# Minibinder variants against a DUF1878 domain-containing protein

The target was a DUF1878 domain-containing protein from the Bacillus cereus group.

Target sequence: MKNLTSLKNRFDIGDTHVTLLIEILHKEQTEGRFYSFEDLKSFAKQINFISVFTEEVTLEEGKYSAFVDTLEKLIEVAEELCDLGLMQLYEPYMNVCYLVLHDIVYN

Starting binder sequence: MLSKEEFFKIFKDIQKQIVRIIQKPEVNEEDLKQVKELIKEHDYYAKLFLKDYPDRKTRLLAYGYNSLAAQLYEIFMKKYNR

Predicted starting complex, target first:
């Protein structure tokens, strides 16, 4: 995998874009499946130090607001990555999934 | 017509109200009625949002907010049925 500096330079993208790409690639590699919208929600929780295993912690109003704002941002970043041709949206059975285009990301 | 930012505020405010209900020590039948009404309101505004802004990014955002509202409803129902 090329380093973060290479990805940012090659595609003129920011830290959040690279971070999301790496998260998606890592999850794809370790779990052998497409990155789902549920995975995106879990990542938004992790960014805000919210345990994905405790629903009560997620429901603190301040942490909930931060989680929702983060998810909104991640959706926008994912769409920008799709617009740039680095990812493709895939909607099997009304599920929203993301497919990283490996040939473009890795050269 | 409402702006995208005004829609986001509406969704967040509705979801915060549901969160506050879930945070009560105990929930009752009145709380159930209120949560159901909040979910109906959320659905109404999500449909209006998609009507006013029919682009793909808006559809994904509406899907995201609707997914969160559904999750809050499930959490509430688990507490209510306990």
């Amino acid at each position: 995998m090329k380093n973060l500096t290479s990805l940012k330079n090659r595609f003129d993208i920011g830290d959040t874009h690279v971070t999301l790409l790496i998260e998606i690639l890592h999850k794809e590699q370790t779990e052998g499946r497409f990155y789902s919208f549920e995975d995106l929600k879990s990542f938004a929780k992790q960014i805000n130090f919210i345990s994905v295993f405790t629903e009560e912690v997620t429901l603190e109003e301040g942490k909930y607001s931060a989680f929702v704002d983060t998810l909104e941002k991640l959706i926008e970043v994912a769409e920008e990555l799709c617009d740039l041709g680095l990812m493709q949206l895939y909607e099997p059975y009304m599920n929203v999934c993301y497919l990283v285009l490996h040939d473009i990301v890795y050269n | 017509m409402l702006s995208k930012e005004e829609f986001f505020k509406i969704f967040k405010d509705i979801q915060k109200q549901i969160v506050r209900i879930i945070q009560k020590p105990e929930v009752n039948e009145e709380d159930l009625k209120q949560v159901k009404e909040l979910i109906k309101e959320h659905d109404y505004y999500a449909k209006l949002f998609l009507k006013d802004y029919p682009d793909r990014k808006t559809r994904l955002l509406a899907y995201g907010y609707n997914s969160l509202a559904a999750q809050l409803y499930e959490i509430f129902m688990k507490k209510y049925n306990r």

All structures and binding changes described here were predicted by computation, not observed in experiments.

## E30D

E30D in the binder was expected to leave affinity for the target intact. Neither glutamate nor the shorter aspartate at this helix 2 position made steady contact with the target. Elsewhere, binder Gln71 and Ile75 gained contact with target Phe53, to no evident benefit. The starting design remained the running best.

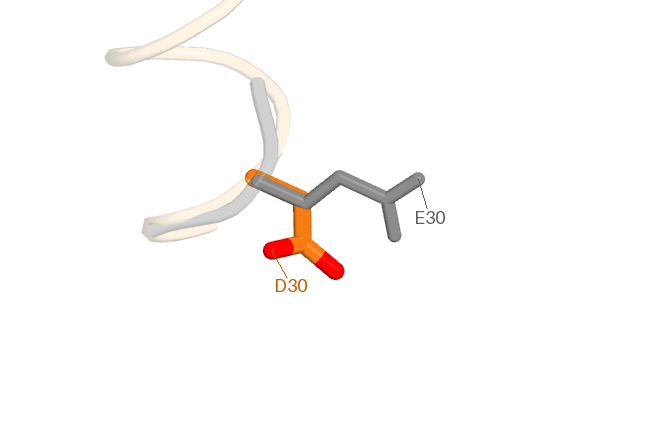
E30D, with the old side chain in gray and the new one in orange; target residues, blue in close-ups, are too distant to appear here. Here and below, any dashes link polar atoms that lie close in one sampled model; only those that persist from model to model count as bonds in the text.

## K12R

The binder bearing K12R was predicted to perform like the running best, and Lys12 stayed. On helix 1, this lysine lay against target Val68 and formed salt bridges with target Asp69 and Glu72. Arginine preserved those interactions despite some packing changes elsewhere, suggesting that either long, positive side chain suited this acidic patch.

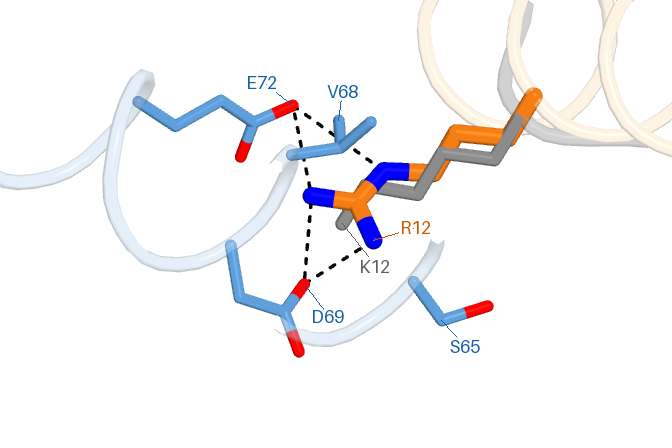
K12R beside target Ser65, Val68, Asp69 and Glu72.

## Q15V

For Q15V, the predicted call was far worse. Binder Gln15, on helix 1, had rested against target Tyr64 and hydrogen-bonded to it. Valine is shorter and has no polar group to make that bond, which may explain the loss. The variant could not be placed reliably on the target, so its contacts were unknown, and it was dropped.

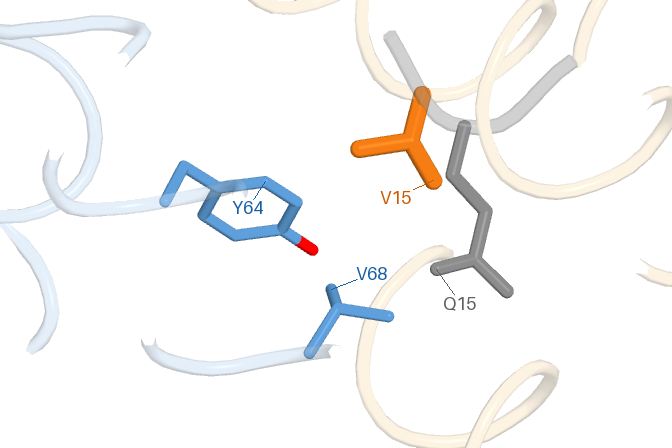
Q15V with target Tyr64 and Val68.

## K16I

K16I in the binder was expected to raise affinity for the target. Lys16, on helix 1, had only grazed target Glu61 and Ser65, whereas isoleucine packed against target Glu61 and Tyr64. A branched hydrophobic side chain probably covered the aromatic ring and the glutamate's carbon stem better than a flexible lysine did. This variant became the running best.

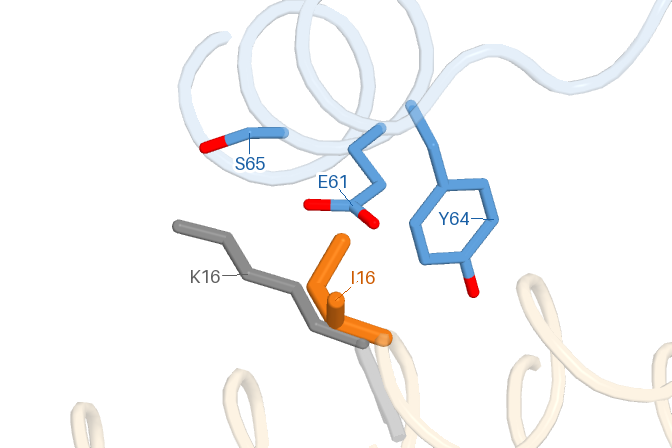
K16I among target Glu61, Tyr64 and Ser65.

## Y63V

The binder bearing Y63V was predicted to underperform the running best. Tyr63, on binder helix 3, had lain against target Phe37 and Val96, while valine made only glancing contact with Phe37. The smaller side chain apparently could not span this hydrophobic patch as the ring had, and Tyr63 was retained.

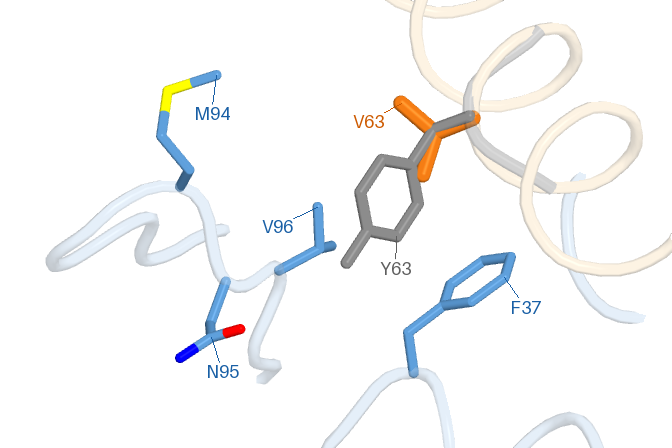
Y63V with target Phe37, Met94, Asn95 and Val96.

## K12Y

The computed call on K12Y was far worse. In the running best, binder Lys12 touched target Val68 and paired with target Asp69. Tyrosine traded these interactions for packing and a hydrogen bond with target Ser65. Since arginine had been tolerated, losing the positive charge was a likely cause, although the rigid ring may also have fitted poorly. The mutation was discarded.

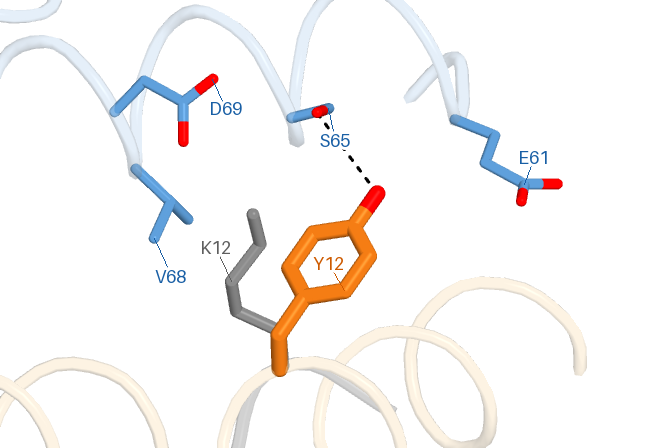
K12Y near target Glu61, Ser65, Val68 and Asp69.

## R56Y

R56Y in the binder was expected to lower affinity for the target. Arg56, on helix 3, had formed a salt bridge with target Glu79 and leaned on target Leu89. Tyrosine instead packed against target Glu91 and hydrogen-bonded to it.

Binder Arg59 also lost its salt bridge to that glutamate, and binder Tyr63 lost contact with target Phe37 and Val96. These losses appeared to outweigh the new contacts, including those from binder Lys12 and Ile16 to target Ser65. Arg56 stayed.

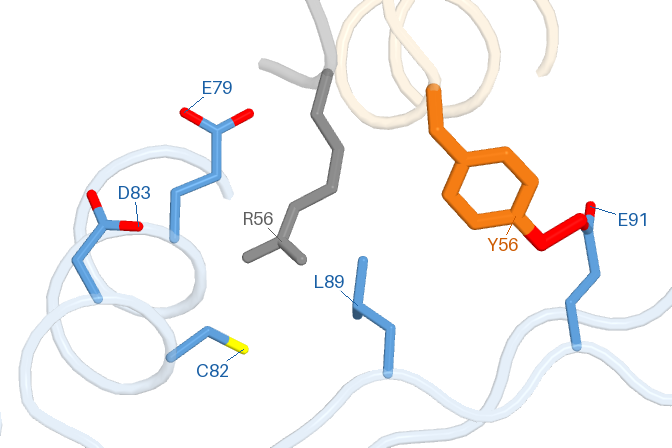
R56Y with target Glu79, Cys82, Asp83, Leu89 and Glu91.

## I16V

The binder bearing I16V underperformed the running best in the predictions. Valine, one carbon smaller, still reached target Glu61 but no longer met target Tyr64, and binder Leu68 lost contact with target Val68. Neither lysine nor valine had packed against Tyr64 from this position, which suggested that reaching the ring gave isoleucine its advantage. Ile16 was kept.

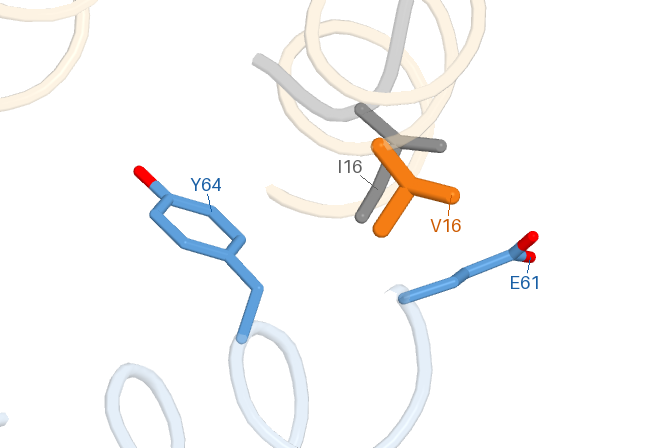
I16V beside target Glu61 and Tyr64.

## L68N

For L68N, the predicted call was better. Leu68, on binder helix 3, had nestled against target Phe67, Val68 and Leu71. Asparagine kept only the Phe67 contact but added a hydrogen bond to target Lys41. Elsewhere, binder Lys12 and Ile16 gained contacts with target Ser65, and binder Gln23 stopped packing against target Leu59.

A neutral amide, similar in size to leucine, may have suited a site where a lysine bordered hydrophobic surface. The variant, carrying K16I and L68N, became the running best.

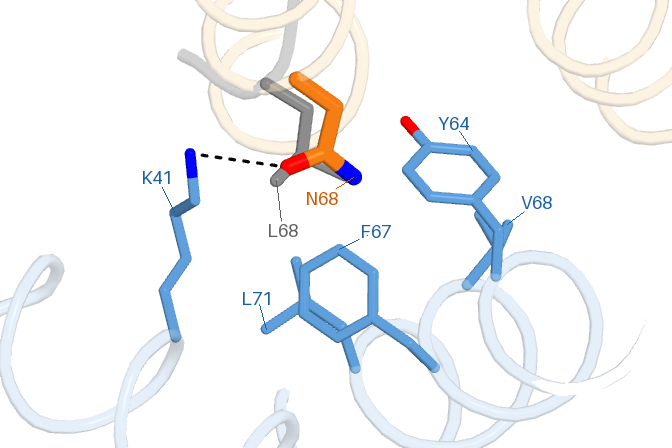
L68N among target Lys41, Tyr64, Phe67, Val68 and Leu71.

## Q23L

Q23L in the binder was expected to leave affinity about where it stood. Gln23, on helix 1, had hydrogen-bonded to the backbone of target Leu59, and leucine packed against the same residue instead. Hydrophobic contact seemed to compensate for the lost bond, but the mutation was not carried forward.

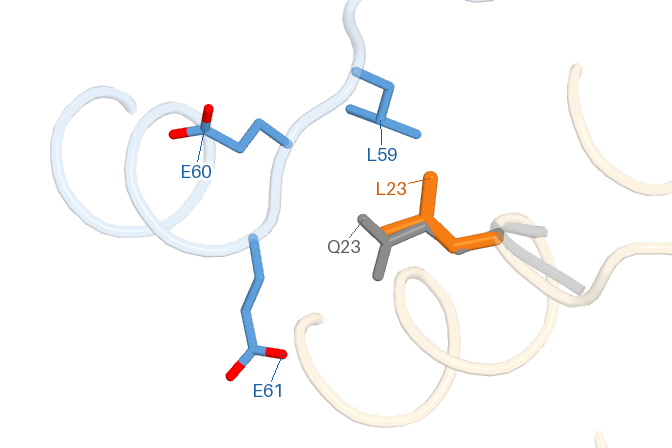
Q23L with target Leu59, Glu60 and Glu61.

## L72W

The binder bearing L72W was predicted to fall far below the running best. Leu72, on binder helix 3, had packed against target Tyr64, which helix 1 also contacted. Tryptophan may have been too bulky for that shared space, though no dependable bound structure emerged to show a clash. Leu72 was retained.

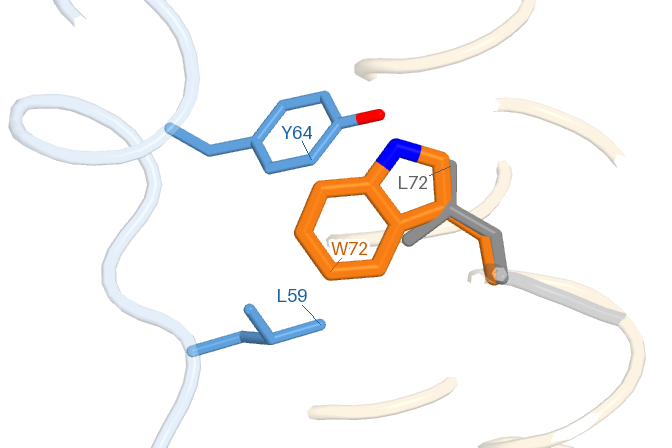
L72W laid onto the earlier design's pose, with target Leu59 and Tyr64.

## S67E

The computed call on S67E was worse. Ser67, on binder helix 3, had hydrogen-bonded to target Lys41. Despite its complementary charge, glutamate scarcely met that lysine. It was probably too long to place its carboxylate where the serine hydroxyl had been, and the mutation was dropped.

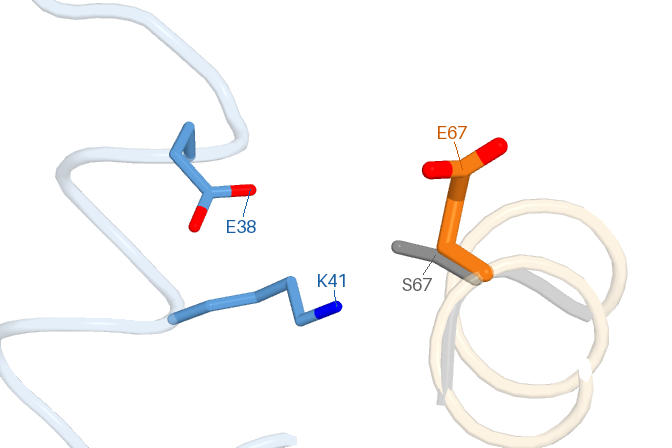
S67E near target Glu38 and Lys41.

## N68D

N68D in the binder was expected to lower affinity for the target sharply. Aspartate kept the contact with target Phe67 and turned the hydrogen bond with target Lys41 into a salt bridge. Meanwhile, binder Leu60 lost contact with target Glu79, as did binder Tyr65 with target Val68.

The contacts alone did not explain so large a drop. Because leucine and asparagine both fared better, a plausible reason was that stripping water from a charge beside hydrophobic residues cost more than the salt bridge returned. Binder Asn68 stayed.

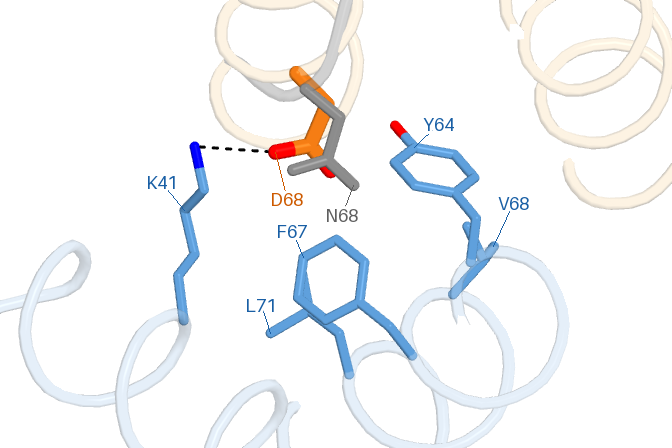
N68D among target Lys41, Tyr64, Phe67, Val68 and Leu71.

## L60M

The binder bearing L60M performed like the running best in the predictions. On helix 3, methionine preserved leucine's packing against target Glu79, Leu89 and Val96 and also reached target Phe37. Elsewhere, binder Gln71 lost its hydrogen bond to target Lys45. Either hydrophobic side chain seemed adequate, and Leu60 was kept.

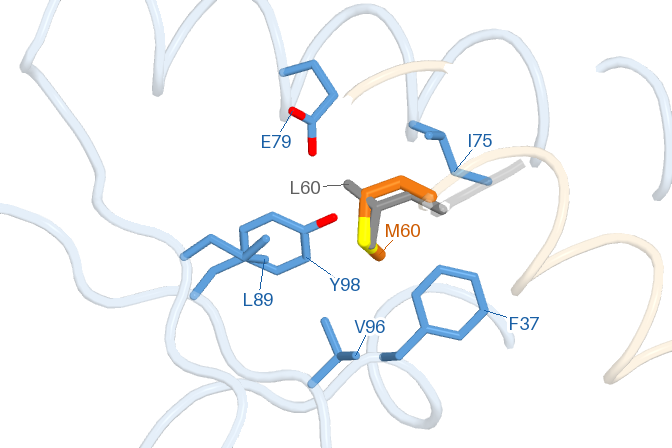
L60M with target Phe37, Ile75, Glu79, Leu89, Val96 and Tyr98.

## F8M

For F8M, the predicted call was better. Both phenylalanine and methionine at this helix 1 position rested against target Glu72, while binder Tyr65 shifted its packing from target Val68 to that same glutamate. Flexible methionine may have let these side chains fit together more closely, but the contacts offered no firm explanation. F8M joined K16I and L68N in the running best.

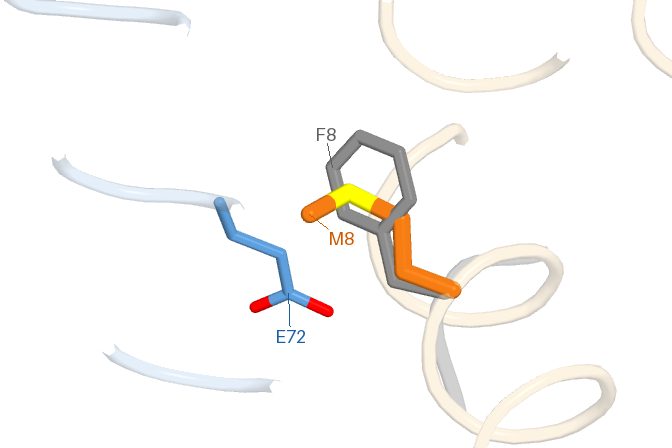
F8M beside target Glu72.

## Q71D

Q71D in the binder was expected to leave affinity for the target intact. Gln71, on helix 3, had hydrogen-bonded to target Lys41 and Lys45, whereas the shorter aspartate formed a salt bridge with Lys41 alone. The added attraction apparently balanced the lost reach, and the running best was unchanged.

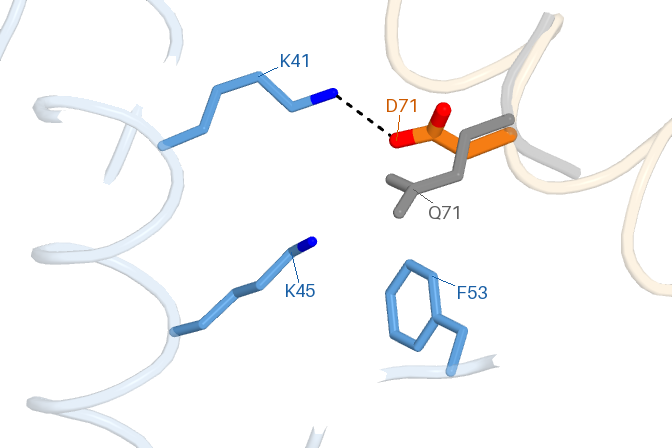
Q71D with target Lys41, Lys45 and Phe53.

## K78R

The binder bearing K78R was predicted to roughly match the running best. Lys78, on binder helix 3, had no lasting contact with the target, while arginine formed a salt bridge with target Glu55. Binder Ser67 gained a backbone hydrogen bond to target Lys41, and binder Tyr63 lost contact with target Val96. A salt bridge at the interface's edge may have been worth little, and the mutation was not kept.

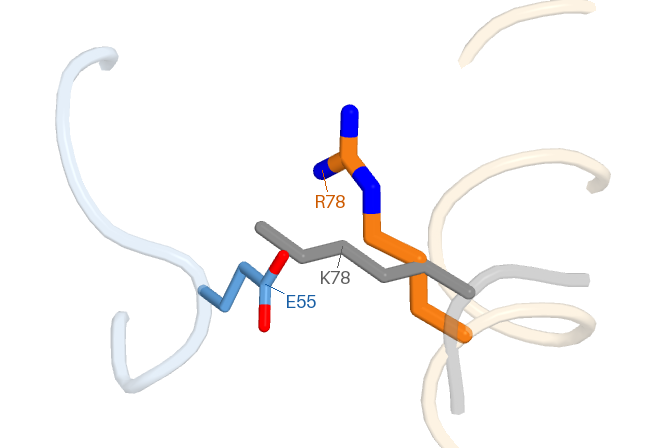
K78R beside target Glu55.

## K57R

The computed call on K57R was no appreciable difference. On binder helix 3, arginine kept lysine's packing against target Glu79 and added salt bridges with target Glu76 and Asp83. Competition from water and the cost of ordering a long side chain may have cancelled the gain. Lys57 stayed.

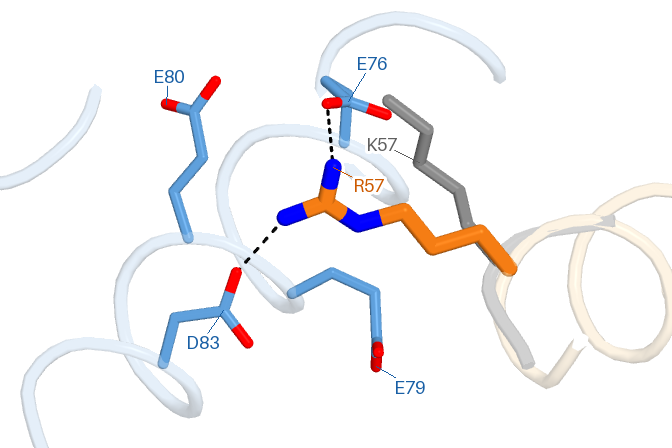
K57R with target Glu76, Glu79, Glu80 and Asp83.

## F8M, K16I and L68N together

The best design overall carried F8M, K16I and L68N. It was predicted to bind far better than the starting design, and its interface was modelled with confidence.

Final binder sequence: MLSKEEFMKIFKDIQIQIVRIIQKPEVNEEDLKQVKELIKEHDYYAKLFLKDYPDRKTRLLAYGYNSNAAQLYEIFMKKYNR

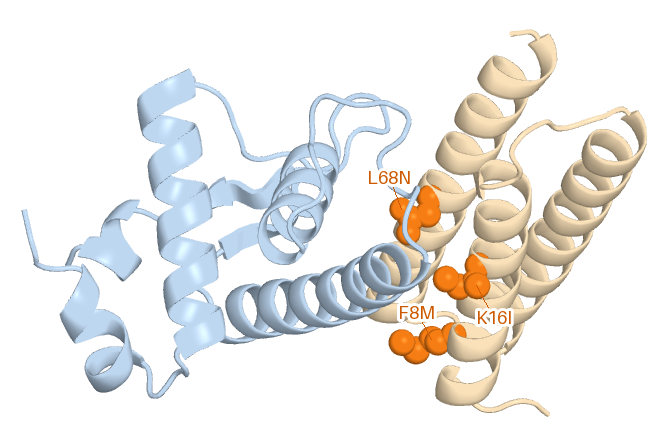
The whole final complex, with the target in pale blue, the binder in pale orange and the side chains that differ from the start as orange spheres.

## What the predictions favored for this target

The predictions favored an interface carried by binder helices 1 and 3, with closely fitted side chains around target Tyr64. Binder Gln15 supplied a hydrogen bond there, and binder Val19 and Leu72 supplied hydrophobic packing. Isoleucine was preferred at binder position 16, although in the final complex it lay against target Glu61 and Ser65, so contact with Tyr64 may not have been its only merit.

Near target Lys41, the favored binder residues were small, neutral hydrogen-bonding partners, Ser67 and Asn68. The target's acidic surface was best matched by lysine or arginine at binder position 12 and arginine at 56, with methionine preferred to phenylalanine at 8. The hydrophobic patch of target Phe37, Leu89 and Val96 suited an aromatic ring at binder position 63 and leucine or methionine at 60.

The predictions argued against shrinking binder positions 15, 16 or 63 to valine, enlarging 72 to tryptophan, or replacing the positive residues at 12 or 56 with tyrosine. Acidic replacements were disfavored at 67 and especially 68, though tolerated at 71. Extra salt bridges from binder positions 57 and 78 brought no predicted gain, so a new charge pair was not in itself a sign of a better design.